The target is the protein component of ribonuclease P from Gammaproteobacteria.

Target sequence: MTEANTETPSSHRFRHPSRIPDKASFGRVFKQANRSRDKMFTILYRDNRSNKARLGLAVSKKNCRKATGRNRLKRIIRESFRDEQGHLSGIDIVVLNQPAATNANNKALFLSLKKHWQHCSDQTPKTAG

Starting minibinder: PSEEEYRMYELMAQLYMLMIMEAARESEEAMRRLMREFRRFNRAIGGAVEVEFPDPGLSFEDQ

This is the structural model for those sequences.
Amino acid sequence: MTEANTETPSSHRFRHPSRIPDKASFGRVFKQANRSRDKMFTILYRDNRSNKARLGLAVSKKNCRKATGRNRLKRIIRESFRDEQGHLSGIDIVVLNQPAATNANNKALFLSLKKHWQHCSDQTPKTAG
Amino acid sequence: PSEEEYRMYELMAQLYMLMIMEAARESEEAMRRLMREFRRFNRAIGGAVEVEFPDPGLSFEDQ
Repeated sequence: MTEANTETPSSHRFRHPSRIPDKASFGRVFKQANRSRDKMFTILYRDNRSNKARLGLAVSKKNCRKATGRNRLKRIIRESFRDEQGHLSGIDIVVLNQPAATNANNKALFLSLKKHWQHCSDQTPKTAG
Repeated sequence: PSEEEYRMYELMAQLYMLMIMEAARESEEAMRRLMREFRRFNRAIGGAVEVEFPDPGLSFEDQ
């Protein structure tokens, strides 16, 4: 066991985000991030260390000001993910809304999400970039 | 908030989500700590983003 160059990693590596991270950290993370974007959604994704697909949501009030609209988007995203999760095993996914999603009809939203799921699946080999 | 401020909030939320996903690879405890940090940040900006993390049923600001 080597202890000279290792620390208990989990809590200490993430203590620094108790404040807003600096701009240099932002640039580095965003350049390395796995993203899929269209006019309705931005999808962030990352391979995980399990055999399950996991979904997170980040719904902006600026992009969708009415609570009923935000709840509608969340419902559609969850439904689409549930229908397709068998193709997304081993991937963590977070969906962010863009302004055009607010007034898009259900068919357009489901089509957009389906293309995003396909992209995530296609771009997540056995190791994430 | 100004247009520039909202853009900053969205970028910060994206950063937190990416960091949470990376923490989840290490441990659930690391992920939960970072989720708490994000919730504090989001409250400070007036709940500009409603969040459900990769655990089922979590919804920030969506009580």

All structures and outcomes described here are computed rather than measured, and real binding may differ.

## Step 1: Leu18 and Glu50

With Leu18→Lys in its first helix and Glu50→Leu in its strand, the binder is predicted to bind far more weakly, and the starting design remains the incumbent. Leu18 rests against target Val29, Phe30, Ala33 and Leu44, while Glu50 forms salt bridges with target Arg70 and Lys74. The variant cannot be placed reliably. Disturbing a hydrophobic patch and a charged one together may be too costly, but neither replacement can be blamed alone.

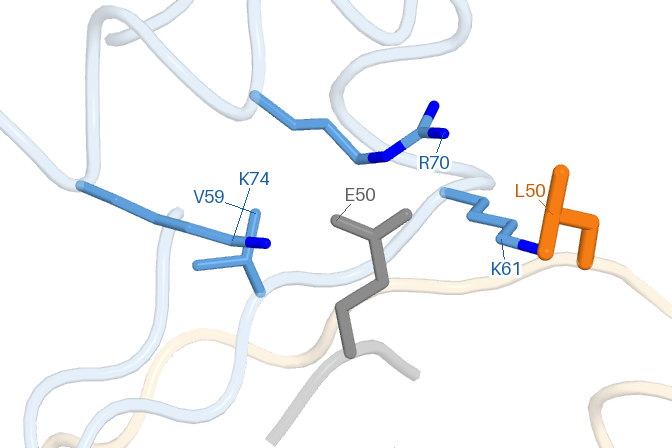
Glu50→Leu laid onto the earlier pose, with the old side chain gray, the new one orange, and target Val59, Lys61, Arg70 and Lys74 blue. Each close-up shows one of several predicted models, with close polar atoms joined by dashes; the text follows the consensus of the predictions, so the two can differ.

## Step 2: Glu3 and Leu18

The predicted effect of Glu3→Asp and Leu18→Glu, both in the first helix, is negative, and they are dropped. The shorter Asp3 loses the salt bridge to target Lys62. Glu18 gives up leucine's hydrophobic contacts for a salt bridge to target Arg35, and the binder shifts. The new ion pair apparently does not repay these losses.

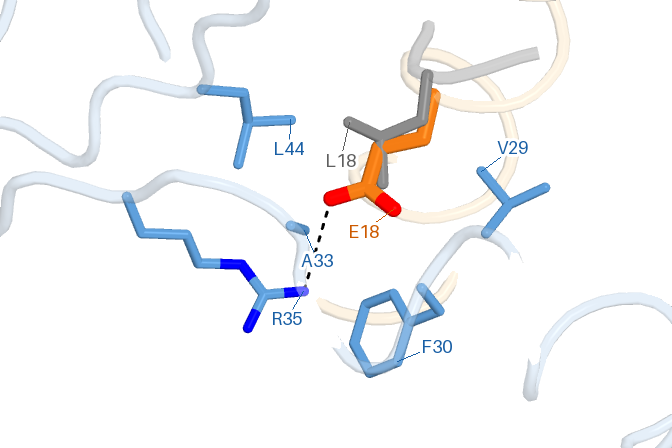
Leu18→Glu among target Val29, Phe30, Ala33, Arg35 and Leu44.

## Step 3: Arg33

Arg33→Glu, in the second helix, leaves predicted binding about the same and is not kept. The arginine has no stable partner on the target, and the glutamate only grazes target Arg19, so the position is probably too peripheral for its charge to matter.

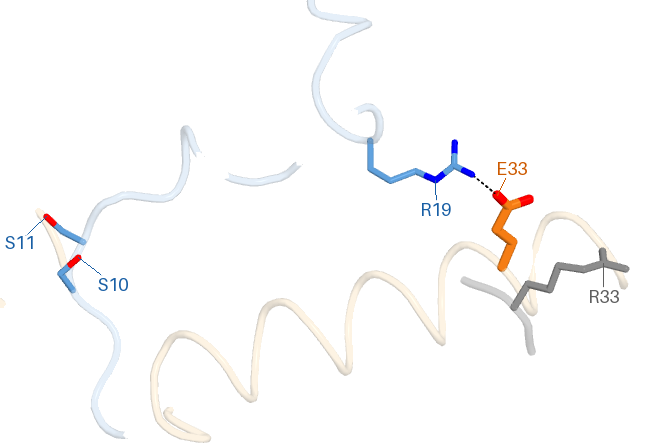
Arg33→Glu with target Ser10, Ser11 and Arg19.

## Step 4: Ala48

Ala48→Leu, in the loop before the strand, is superior by the score and gives a new incumbent. Both residues make the same backbone hydrogen bond with target Lys61, so local contacts do not explain the gain. Further along, binder Glu52 acquires a salt bridge to target Lys74, which may contribute.

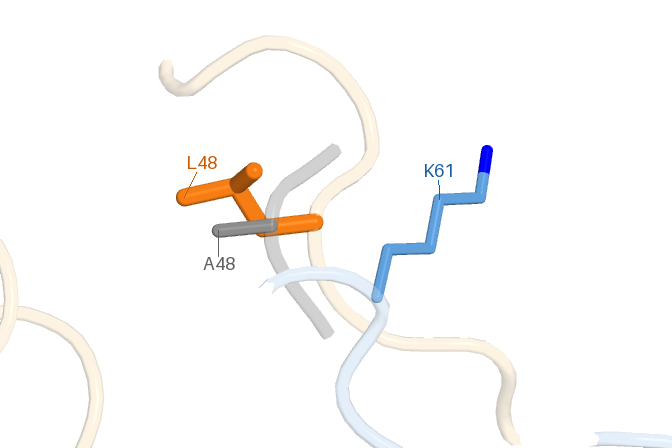
Ala48→Leu beside target Lys61.

## Step 5: Met21 and Leu48

The variant with Met21→Ile in the first helix and Leu48→Glu in the loop is predicted to bind more tightly and becomes the incumbent. Ile21 retains methionine's contacts with target Leu44, Tyr45, Arg46 and Asp92, but not Val94. Glu48 keeps the backbone bond, lies against target Lys61 and Lys62, and adds hydrogen bonds to target Ser60 and the Lys62 backbone. Binder Glu10 also switches its hydrogen bond from target Asn63 to Gln98. A carboxylate plausibly suits this lysine-bearing target loop, though the two replacements cannot be separated.

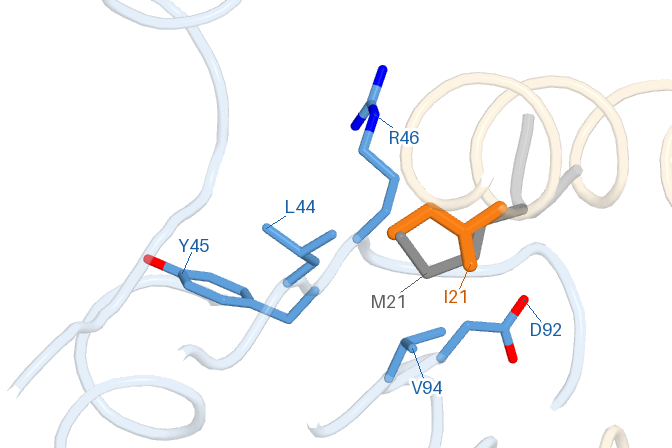
Met21→Ile with target Leu44, Tyr45, Arg46, Asp92 and Val94.

## Step 6: Glu3 and Gln63

Glu3→Asn in the first helix and Gln63→Ile at the C-terminus have a neutral predicted effect, so the incumbent stands. Binder position 63 has no lasting target contact in either form. The salt bridge from Glu3 to target Lys62 disappears, as does the contact of binder Tyr16 with target Pro17. That bridge seems dispensable, which makes Leu18→Glu the likelier cause of the loss in step 2.

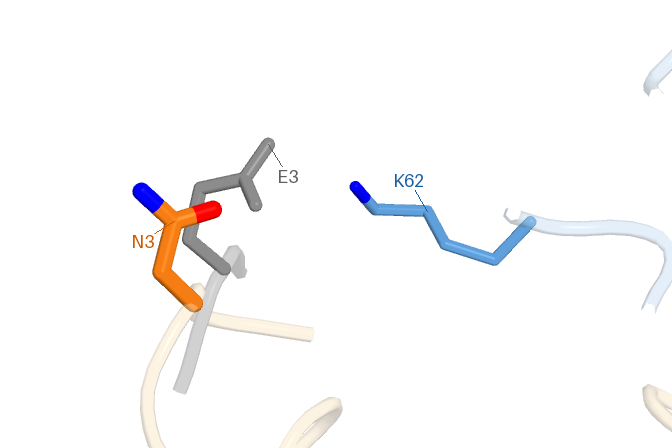
Glu3→Asn near target Lys62.

## Step 7: Tyr6 and Phe41

Combining Tyr6→Ile in the first helix with Phe41→Pro in the second is far inferior by the score, and both are discarded. In the incumbent, Tyr6 leans on target Lys62 and Phe41 on target Phe14; the variant has no dependable modelled position. Proline lacks the amide hydrogen that a helix needs in its interior, so a damaged binder fold is a reasonable but unconfirmed explanation.

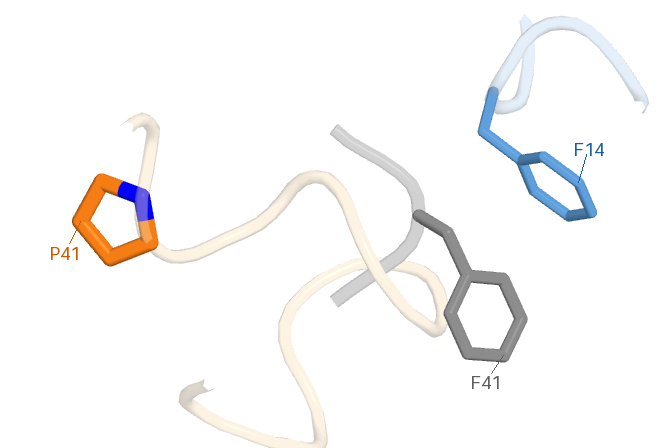
Phe41→Pro laid onto the earlier pose, with target Phe14.

## Step 8: Glu28 and Val49

For Glu28→Pro at the start of the second helix and Val49→Phe in the strand, the predicted effect is positive, and both pass into the incumbent. Pro28 forfeits a salt bridge to target Arg54. Phe49 keeps valine's contact with target Ala58 and extends to Ser60. Binder Tyr6 also gains packing and a hydrogen bond at that serine, and the backbone of binder Pro1 bonds to target Lys62, while some contacts elsewhere lapse.

The larger ring may fill this part of the interface better, and proline is generally comfortable in a helix's first turn. Either replacement could account for the gain.

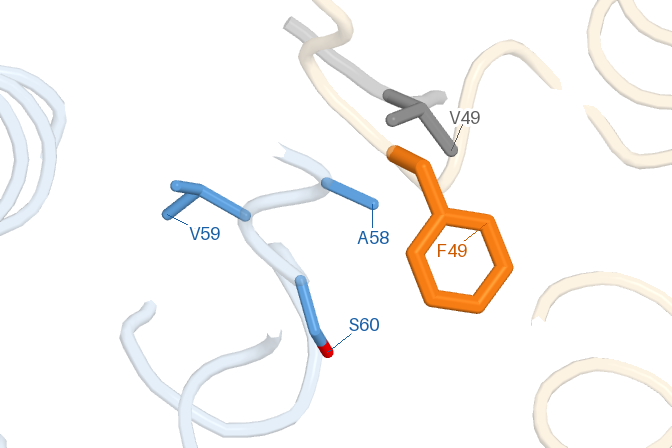
Val49→Phe with target Ala58, Val59 and Ser60.

## Step 9: Tyr6 and Val51

Predicted binding hardly changes with Tyr6→Arg in the first helix and Val51→Phe in the strand, and neither is retained. Arg6 loses tyrosine's hydrogen bonds to target Ser60 and Asn63 and brings a like charge up to Lys62. Phe51 only brushes target Leu57 and Ala58, whereas valine sits against Ala58. The binder moves, and its Phe53 settles on target Gly56, Asp92 and Val94, perhaps in compensation.

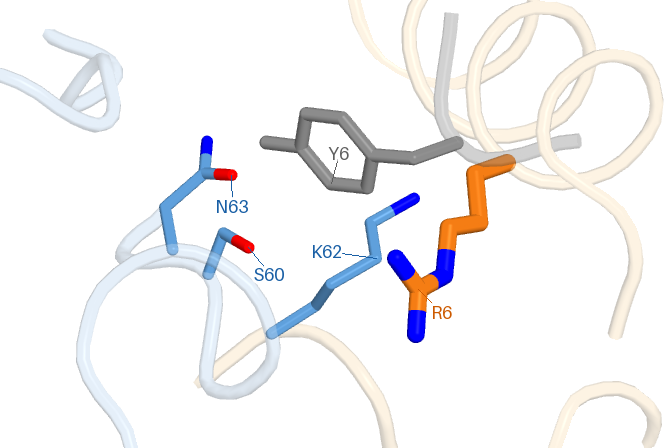
Tyr6→Arg with target Ser60, Lys62 and Asn63.

## Step 10: Gln14 and Ile21

Gln14→Trp and Ile21→Phe, both in the first helix, have a strongly negative predicted effect and are rejected. Trp14 still meets target Phe30, Leu44 and Leu96 and adds packing against Arg35 and Thr42, but glutamine's hydrogen bond to Arg35 is gone. Phe21 leaves target Leu44, Tyr45 and Arg46 to lie on Asp92, Ile93 and Val94, and binder Arg25 loses its packing on target Arg46. Two bulky rings may prevent this helix face from seating properly.

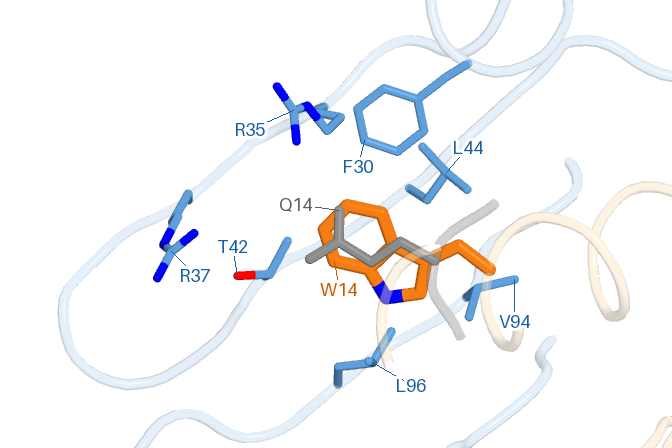
Gln14→Trp among target Phe30, Arg35, Thr42, Leu44 and Leu96.

## Step 11: Tyr6 and Glu52

The variant carrying Tyr6→Phe in the first helix and Glu52→Leu in the strand is about level by the score, leaving the incumbent in place. Phe6 stays against target Ser60, Lys62 and Asn63 without tyrosine's hydrogen bonds. Leu52 loses the salt bridge to target Arg78 but preserves the packing and backbone bond with Leu57, even though the binder shifts. Neither polar group appears essential.

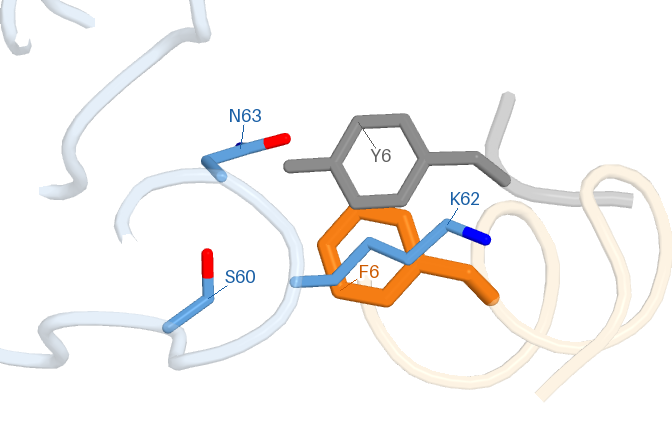
Tyr6→Phe with target Ser60, Lys62 and Asn63.

## Step 12: Gln63

Gln63→Leu makes no appreciable difference to predicted binding and is set aside. Neither version of the binder's terminal residue holds a target contact. A salt bridge from binder Glu26 to target Arg49 drops out, evidently at little cost.

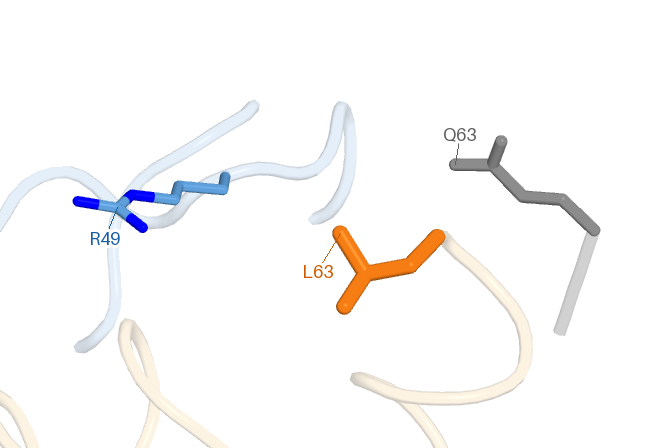
Gln63→Leu, with the old binder laid onto the new pose and target Arg49 drawn.

## Step 13: Glu10 and Glu52

The predicted effect of Glu10→Asn in the first helix with Glu52→Ile in the strand is negligible, and the incumbent stays. Asn10 loses the hydrogen bond to target Gln98 and just reaches Leu96. Ile52, like leucine, gives up target Arg78 while remaining paired with Leu57. New contacts, from binder Leu15 to target Val29 and binder Pro56 to target Arg54, may offset the losses.

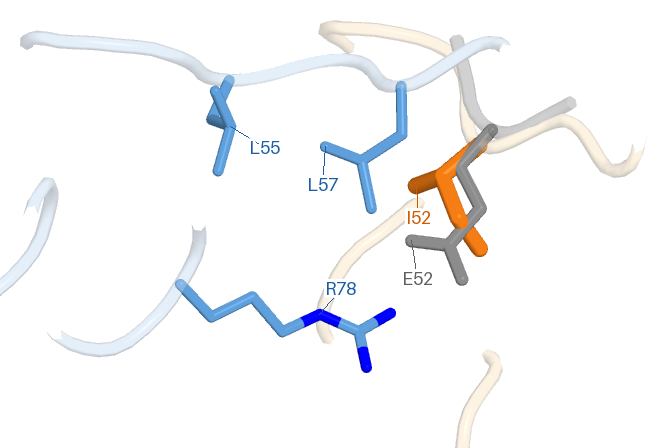
Glu52→Ile with target Leu55, Leu57 and Arg78.

## Step 14: Tyr6 and Leu15

With Tyr6→Leu and Leu15→Met in the first helix, the design is predicted to bind about as tightly as the incumbent, which is retained. Leu6 touches only target Lys62, abandoning Ser60 and Asn63. Met15 covers target Phe26 and Phe30 as leucine does, suggesting that this aromatic patch accepts either aliphatic side chain.

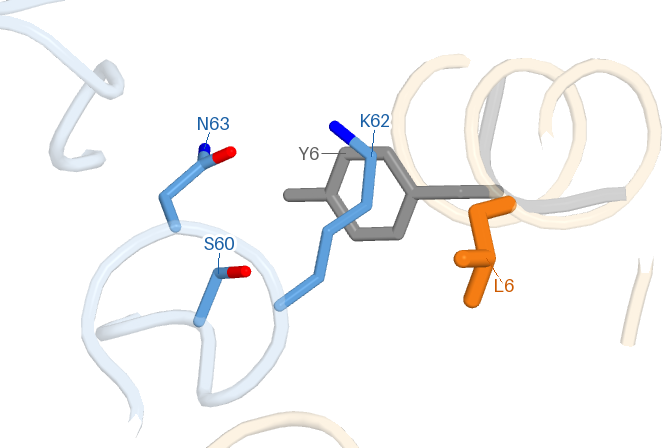
Tyr6→Leu with target Ser60, Lys62 and Asn63.

## Step 15: Glu52

Glu52→Asp in the strand roughly ties by the score and is not adopted. Although shorter, aspartate maintains the backbone bond and packing with target Leu57 and the salt bridge to Arg78. Every residue tried here preserves the Leu57 pairing, which probably matters more than the side chain.

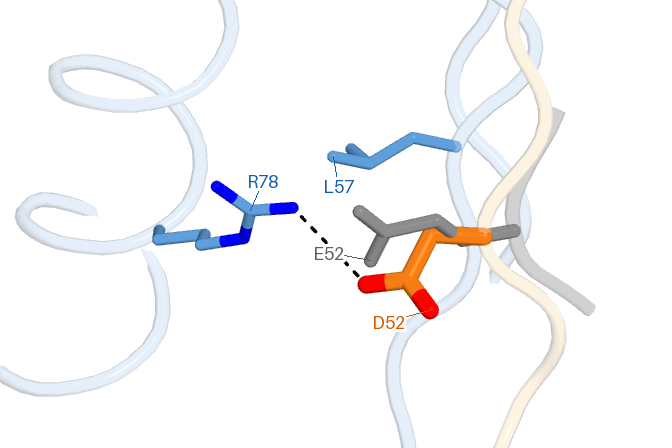
Glu52→Asp with target Leu57 and Arg78.

## Step 16: Leu18 and Leu58

Leu18→Lys in the first helix and Leu58→Tyr in the tail are together neutral in predicted effect, so the incumbent holds. Binder position 58 makes no persistent contact either way. Lys18 leaves target Phe30, Ala33 and Leu44 for Val29, perhaps using its methylene groups while its charge stays exposed. Lysine here is therefore not always costly: the result in step 1 may depend on the accompanying replacement or on the earlier sequence.

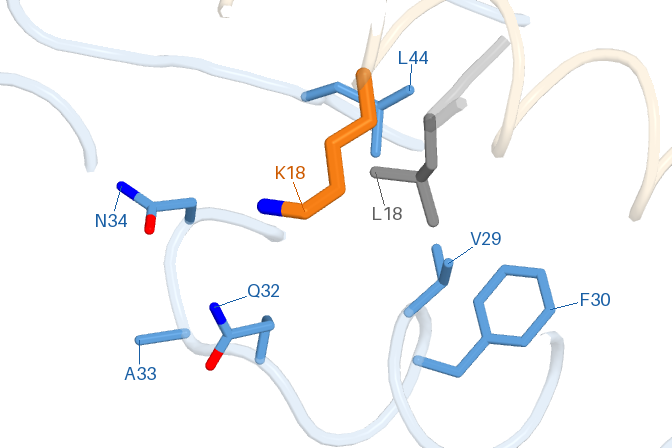
Leu18→Lys among target Val29, Phe30, Ala33 and Leu44.

## Step 17: Leu15 and Arg25

Leu15→Phe and Arg25→Tyr, both in the first helix, yield a design that is predicted to bind more weakly and is not carried forward. Phe15 adds target Pro21 and Val29 to leucine's contacts. Tyr25 lies against target Asn48 and Arg49 but lacks arginine's salt bridge to Asp47 and hydrogen bond to its backbone. Those links may outweigh the repulsion Arg25 meets from target Arg46 and Arg49, although Phe15 could also be responsible.

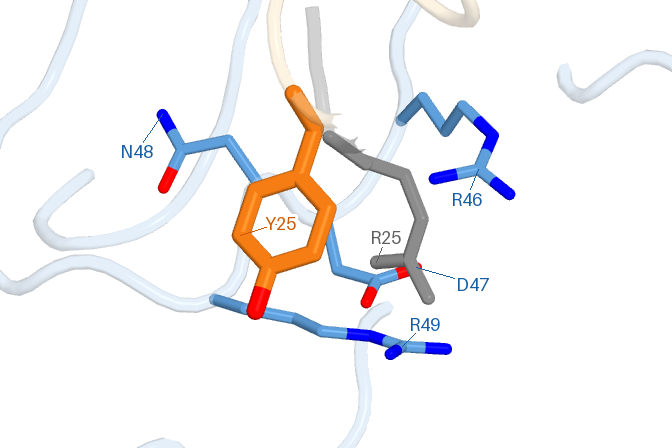
Arg25→Tyr with target Arg46, Asp47, Asn48 and Arg49.

## Step 18: Glu50 and Asp62

Glu50→Ile in the strand and Asp62→Gln in the tail leave predicted binding essentially unchanged and are not kept. Binder position 62 has no regular partner before or after. Ile50 loses the salt bridges to target Arg70 and Lys74 but retains the backbone bond to Val59 and the contact with Lys61. The binder shifts and its Glu52 takes up target Lys74, possibly cushioning the loss.

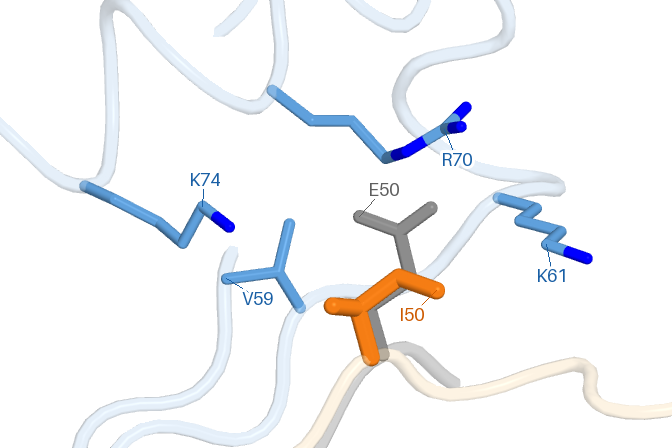
Glu50→Ile with target Val59, Lys61, Arg70 and Lys74.

## The resulting design and the target's preferences

The best design is the incumbent from step 8, which is predicted to bind far more tightly than the start. It carries Met21→Ile, Glu28→Pro, Ala48→Glu (by way of leucine) and Val49→Phe.

Final sequence: PSEEEYRMYELMAQLYMLMIIEAARESPEAMRRLMREFRRFNRAIGGEFEVEFPDPGLSFEDQ

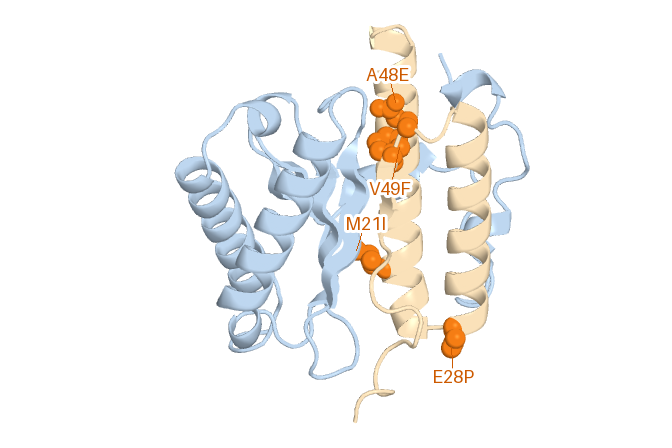
The final complex, with the target pale blue, the binder pale orange, and side chains that differ from the start as orange spheres.

The predictions favor a binder that engages through both a helix and a strand. On the helix, Leu11, Gln14, Leu15, Met17, Leu18 and Ile21 cover the surface around target Phe26, Phe30, Leu44 and Val94. Medium-sized, mostly aliphatic side chains suit this face, with Gln14 supplying a hydrogen bond to target Arg35. At its end, binder Glu22 and Arg25 complement target Arg46 and Asp47.

Along the strand and preceding loop, the backbone at binder positions 48, 50 and 52 pairs with target Lys61, Val59 and Leu57. Glutamate at 48 and phenylalanine at 49 are favored, though each arrives with another replacement. Acids at 50 and 52 match the basic surroundings, yet either can be given up. Binder positions 3, 6 and 33 and the tail show considerable latitude.

The predictions disfavor proline within the second helix, large aromatic rings at both 14 and 21, glutamate at 18, phenylalanine at 15 with tyrosine at 25, and lysine at 18 with leucine at 50. Each of these cautions rests on a double replacement, so it applies most firmly to the combination tried.